Changing a minibinder against a GyrI-like domain protein

The target is a GyrI-like domain-containing protein from Bacteroidota: METATKQVVREITWPEKTFIIRRTTMPFDKLSDFFKESYGAIYGALAGKGIHPAEMPCAFYYSINEIKKETELAAAVPVKADTPEIPGFEKVTFPPSKLITTTHIGSYENMGMSYAAMERYMAESKLHKGLMIEEYFSDPEIEKDASKWKTNIYFMVQ

The starting binder has 64 residues: RRPRSEEDERLIRRFIERYLRFRRENPDVPEDNAPSFLHLFRAFMDKNPDIEADDVFEVFEEEQ

The site on the target combines nonpolar and aromatic side chains, including Phe28, Leu31, Ile64, Tyr108 and Tyr115, with charged ones such as Lys69, Glu109, Glu119 and Arg120. The binder meets it mainly through its second helix, with further contacts from a loop and the first and third helices.

Every structure here is a computer model of the complex, and every outcome is a prediction, not a measurement. Each step changes binder residues in the reference, the best design so far, and is compared with it.

1. Q: What does Pro35Met/Ala43Val/Phe57Tyr do to the starting design?

A: Computed binding goes up, and all three changes enter the reference. In the second helix, Met35 keeps proline's contacts with target Ile64 and Tyr115 and also reaches Tyr61 and Met132. Binder Val43 adds target Tyr108 to its contact with Glu109, while position 57 in the third helix stays against target Lys69. A long, flexible side chain plausibly fills the nonpolar patch better, but this step alone cannot divide the credit.

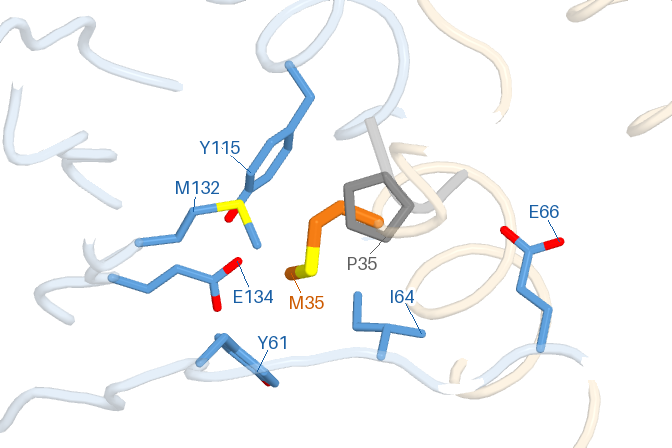
Pro35Met near target Tyr61, Ile64, Tyr115 and Met132, with the old side chain gray, the new one orange and target residues blue. Each close-up shows one of several predicted models, with close polar atoms joined by dashes; the text goes by what most predictions agree on, which may be fewer bonds.

2. Q: How does Leu38Gln/His39Val/Lys47Arg, all in the second helix, fare?

A: Computed binding drops sharply, so the reference stays. Gln38 remains against target Phe28 and Leu31, trading contact with Tyr61 for a hydrogen bond to Thr71. Val39 touches target Tyr108 but gives up histidine's contact with Met111 and hydrogen bond to Glu134. Arg47 preserves the salt bridge to target Glu109. The likely costs are an amide in greasy surroundings and the loss of histidine's bond.

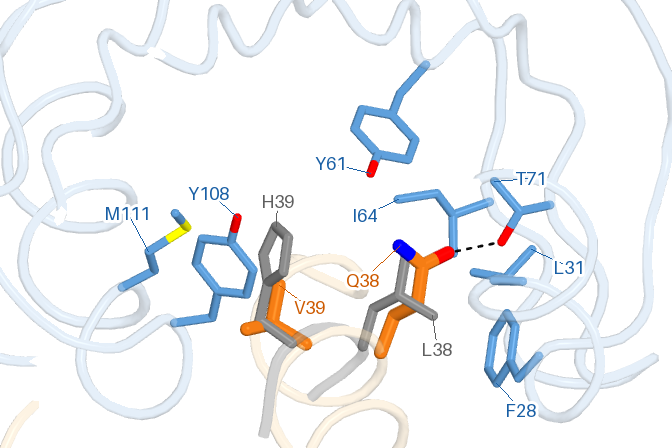
Leu38Gln and His39Val among target Phe28, Leu31, Tyr61, Thr71, Tyr108 and Met111.

3. Q: What happens with Met35Pro alone?

A: Computed binding goes down, and Met35 is retained. Proline still meets target Ile64, Tyr115 and Met132, but falls short of Tyr61, and binder Ala34 loses target Ile64. This isolates a benefit of methionine, probably its longer reach into the patch.

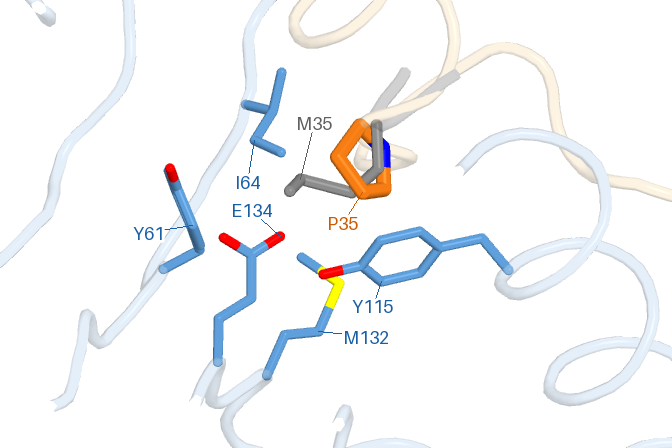
Met35Pro beside target Tyr61, Ile64, Tyr115 and Met132.

4. Q: And Asp32Ala, early in the second helix?

A: Up goes computed binding, and Ala32 joins the reference. Aspartate has no lasting partner on the target, whereas alanine sits against target Tyr115 and Ala116 and makes a backbone hydrogen bond to Glu119. Binder Glu31 also gains a backbone bond to target Glu119 and contact with Lys129. Removing a negative charge near that target glutamate may let the helix settle closer.

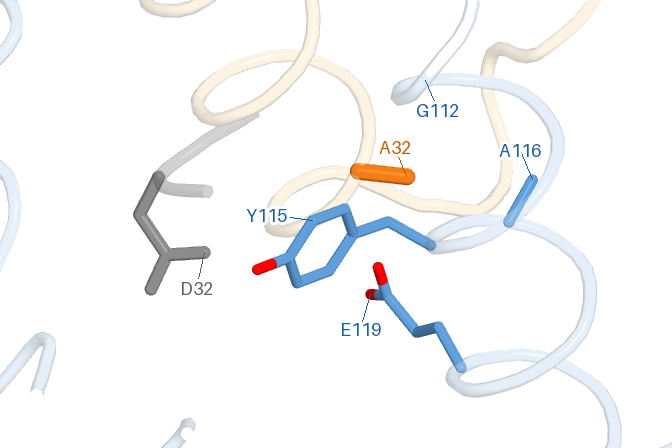
Asp32Ala near target Tyr115, Ala116 and Glu119, with the old binder superimposed on the new pose.

5. Q: Where does Asn26Leu/Glu31Trp/Ala32Ser take the design?

A: Computed binding goes far down, and the changes are discarded. In the loop, Leu26 trades a hydrogen bond to target Arg120 for contact with Met113. Trp31 reaches target Met132 but loses the salt bridge to Lys129. Ser32 adds hydrogen bonds to target Tyr115, Ala116 and Glu119. With so much gained, the contacts do not readily explain the size of the fall; the lost polar links or the cost of burying a hydroxyl may contribute.

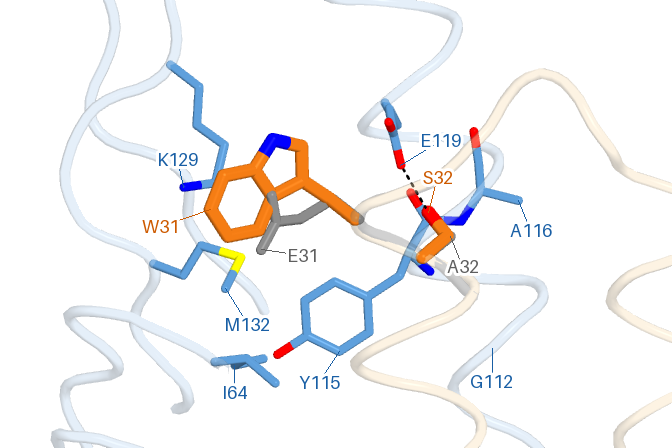
Ala32Ser and Glu31Trp with target Tyr115, Ala116, Glu119, Lys129 and Met132.

6. Q: What should we expect from Met35Gly/Phe37Leu/Tyr57Lys?

A: A large fall in computed binding, leaving the reference in place. Gly35 bonds to target Glu119 through its backbone but has no side chain for the nonpolar patch. Position 37 moves from target Phe28 to Glu66, and Lys57 only grazes target Ile67 and Lys69. The binder shifts, and its Arg18 loses target Glu109 and Asn110. An emptied patch and a more flexible helix are plausible causes.

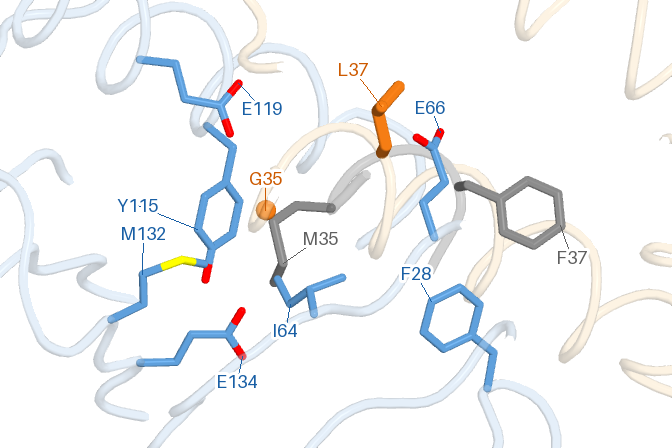
Met35Gly and Phe37Leu near target Phe28, Ile64, Glu66, Tyr115 and Glu119.

7. Q: What is the effect of Leu38Met?

A: Computed binding holds about level, and Leu38 stays. Both side chains lie against target Phe28, Leu31, Tyr61 and Thr71, which suggests that similar nonpolar bulk serves about equally here, branched or not.

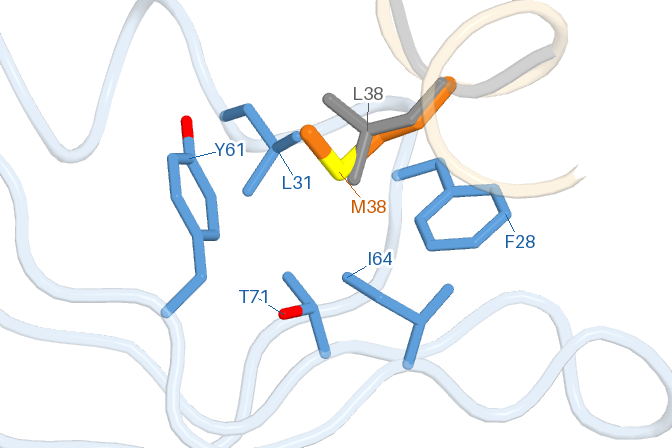
Leu38Met among target Phe28, Leu31, Tyr61 and Thr71.

8. Q: How does Ala34Asp/Ser36Asp/Phe60Ile compare with the reference?

A: There is little difference in computed binding, and nothing is carried forward. Asp34 keeps target Ile64 but loses Glu66, Asp36 makes fuller contact with target Gly112, and Ile60 gives up a faint touch on target Lys69. Binder Arg18 exchanges its links to target Glu109 and Asn110 for a hydrogen bond to the Glu109 backbone. These positions may be tolerant, or gains and losses may cancel.

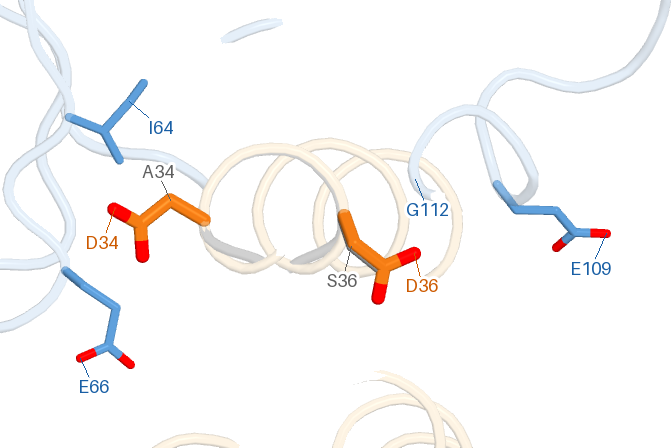
Ala34Asp and Ser36Asp beside target Ile64, Glu66, Glu109 and Gly112.

9. Q: What about Val29Leu/Pro30Glu/Arg42Leu?

A: Again computed binding hardly moves, so the reference stands. In the loop, Leu29 covers target Ala116, Glu119 and Arg120 as valine does. Glu30 adds a backbone hydrogen bond to target Glu119, while Leu42 trades target Ser32 and Phe35 for Leu31. Salt bridges from binder Asp28 and Glu31 disappear, and one forms between binder Glu61 and target Lys69. The exchanges appear to balance.

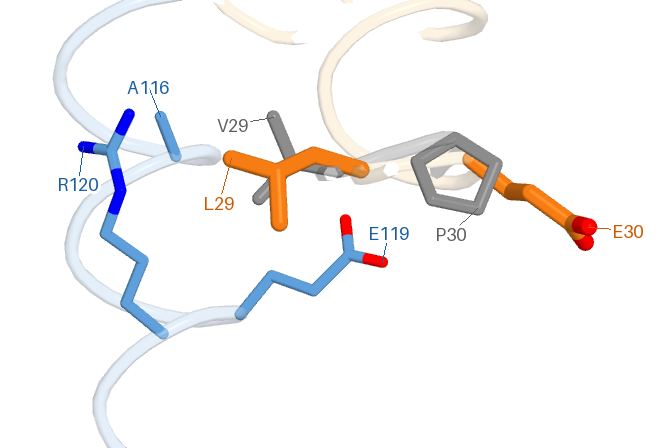
Val29Leu and Pro30Glu with target Ala116, Glu119 and Arg120.

10. Q: What follows from Arg18Ile/Ala34Phe/Ala53Trp?

A: This set sends computed binding down and is dropped. In the first helix, Ile18 loses arginine's salt bridge to target Glu109 and hydrogen bond to Asn110. Phe34 keeps target Ile64 and Glu66, and Trp53 in the third helix adds a hydrogen bond to target Asp29. Losing arginine is the most visible cost, though the added bulk could also matter.

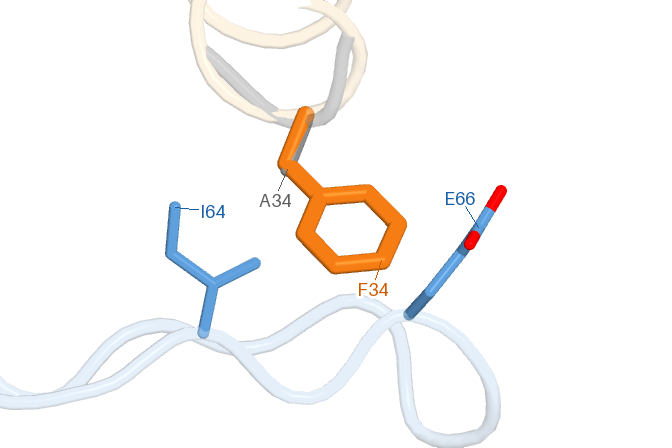
Ala34Phe beside target Ile64 and Glu66.

11. Q: What does Lys47Gln do, late in the second helix?

A: It leaves computed binding about where it is, and Lys47 remains. Neutral glutamine loses the salt bridge to target Glu109 and finds no regular partner. That bridge seems to add little, perhaps because binder Arg18 already pairs with the same glutamate.

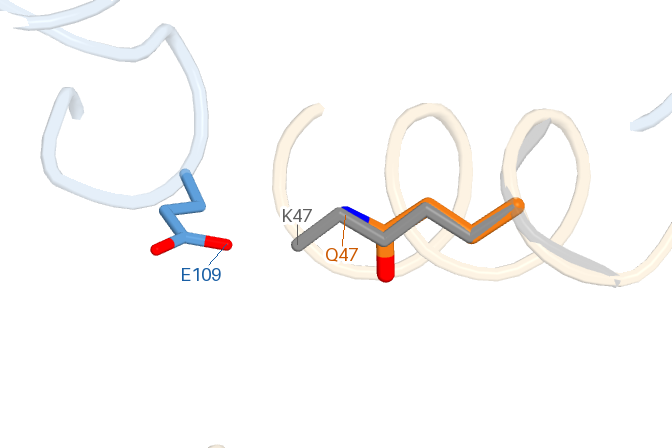
Lys47Gln and target Glu109.

12. Q: How does the design respond to Met35Gln/Lys47Met/Phe60Pro?

A: Computed binding falls steeply, and the reference is kept. The model cannot place this binder reliably, so its contacts offer no explanation. On chemical grounds, Gln35 may be too polar for methionine's place by target Tyr61 and Ile64, and Pro60 may disrupt the third helix. Met47 also has no charge to pair with target Glu109.

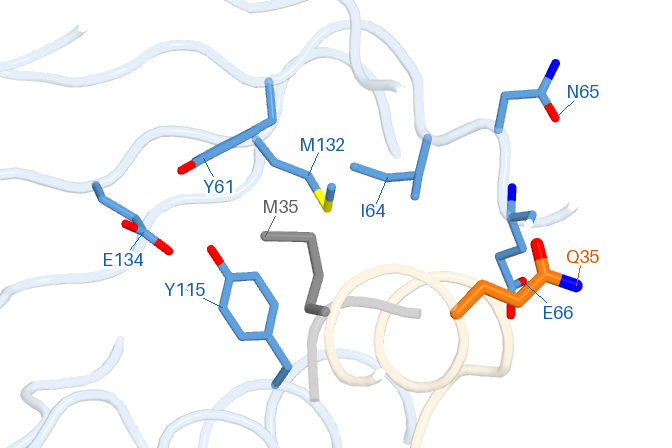
Met35Gln near target Tyr61, Ile64, Tyr115 and Met132, with the variant superimposed on the reference pose.

13. Q: And Arg18His/Ala32Lys/His39Tyr?

A: Computed binding goes a long way down, so none is adopted. His18 loses target Glu109 and Asn110. Lys32 gives up alanine's place against target Tyr115, Ala116 and Glu119, only brushing Glu66, and binder Val29 and Glu31 also lose links to target Glu119. Tyr39 retains the hydrogen bond to target Glu134. Suspicion therefore falls on the missing arginine and on a lysine probably too long for the space.

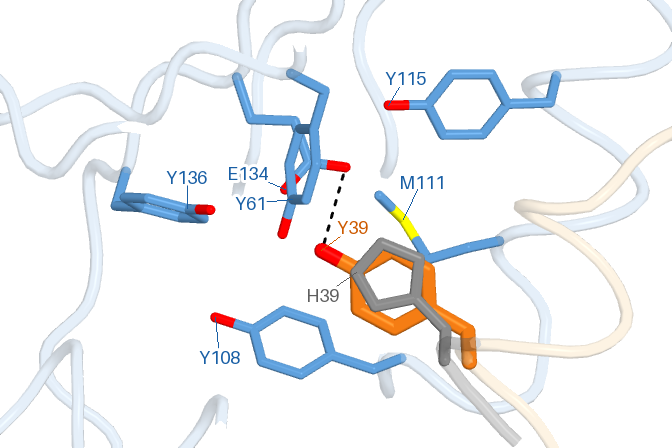
His39Tyr among target Tyr108, Met111, Tyr115 and Glu134.

14. Q: What comes of Phe22Ile/Asn26Gln/Met35Ala?

A: Computed binding declines, and the reference stays. In the first helix, Ile22 loses the aromatic ring's contacts with target Gly112 and Met113. Gln26 no longer hydrogen-bonds to target Arg120, and Ala35 reaches only target Tyr115. Each change removes contact, so any could contribute.

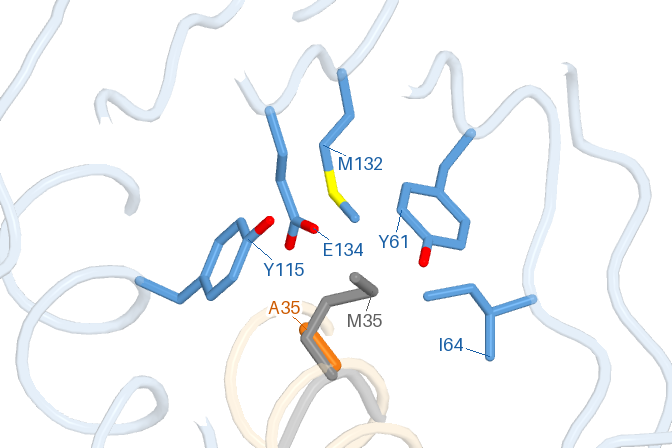
Met35Ala with target Tyr61, Ile64, Tyr115 and Met132.

15. Q: How does Leu38Tyr fare?

A: Computed binding is essentially unchanged, and leucine is kept. Tyrosine still rests on target Phe28, Leu31 and Tyr61, losing Thr71 but hydrogen-bonding to Tyr61. Unlike glutamine in step 2, it carries its polar group on a broad nonpolar ring, which may be why it is tolerated.

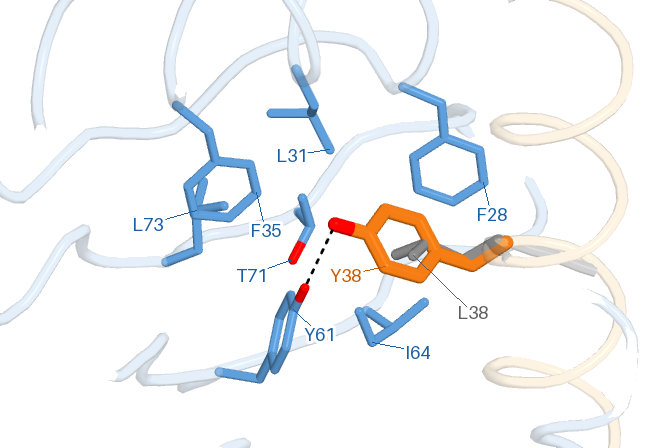
Leu38Tyr among target Phe28, Leu31, Tyr61 and Thr71.

16. Q: What happens with Pro30Arg, at the start of the second helix?

A: Computed binding stays roughly steady, and Pro30 remains. Proline only skims target Glu119, while arginine, which has a backbone NH, forms a backbone hydrogen bond to it. As with Glu30 in step 9, an extra bond brings no clear predicted gain.

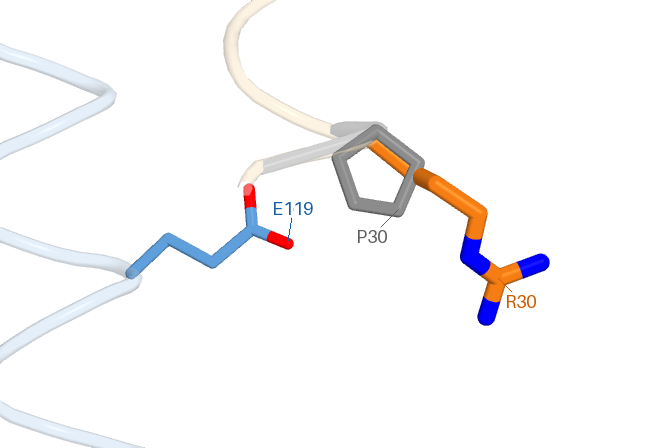
Pro30Arg next to target Glu119.

17. Q: What should we expect from Ala34Tyr?

A: No real movement in computed binding, so Ala34 stays. Tyrosine meets target Ile64 and Glu66 just as alanine does, while binder Leu38 loses target Thr71. The larger side chain finds no new partner, suggesting that there is room here but little to gain.

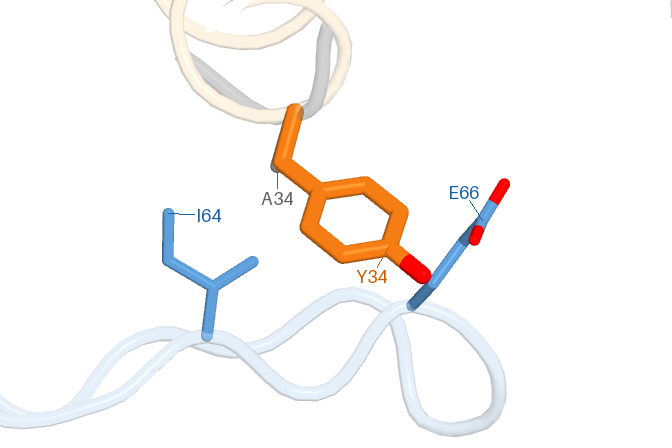
Ala34Tyr beside target Ile64 and Glu66.

The best design overall is the reference from step 4, carrying Asp32Ala/Pro35Met/Ala43Val/Phe57Tyr. Its computed binding is far above that of the start, and its interface is predicted with confidence.

Its sequence is: RRPRSEEDERLIRRFIERYLRFRRENPDVPEANAMSFLHLFRVFMDKNPDIEADDVYEVFEEEQ

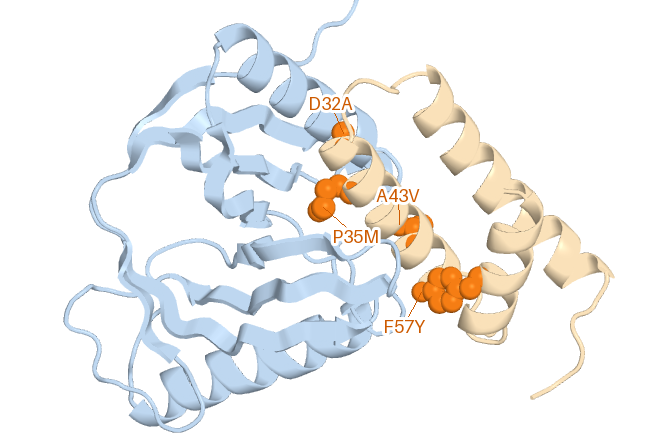
The whole final complex, with the target pale blue, the binder pale orange and side chains that differ from the start as orange spheres.

For this target, the predictions favor a second helix that lies close and covers the nonpolar surface. The clearest evidence is for small, uncharged Ala32 against target Tyr115 and Ala116, and long, nonpolar Met35 against target Tyr61, Ile64, Tyr115 and Met132. Binder position 38 accepts leucine, methionine or tyrosine beside target Phe28 and Leu31.

Grouped changes give less certain support for a hydrogen-bonding ring at 39 facing target Glu134, Arg18 facing target Glu109, Phe22 over target Gly112 and Met113, and Asn26 by target Arg120. Binder Val43 and Tyr57 are never tested alone, and positions 30, 34 and 47 show some freedom. The predictions argue against proline at 35 and aspartate at 32 and, more tentatively, against tiny or polar residues at 35, serine or lysine at 32, glutamine at 38 and valine at 39.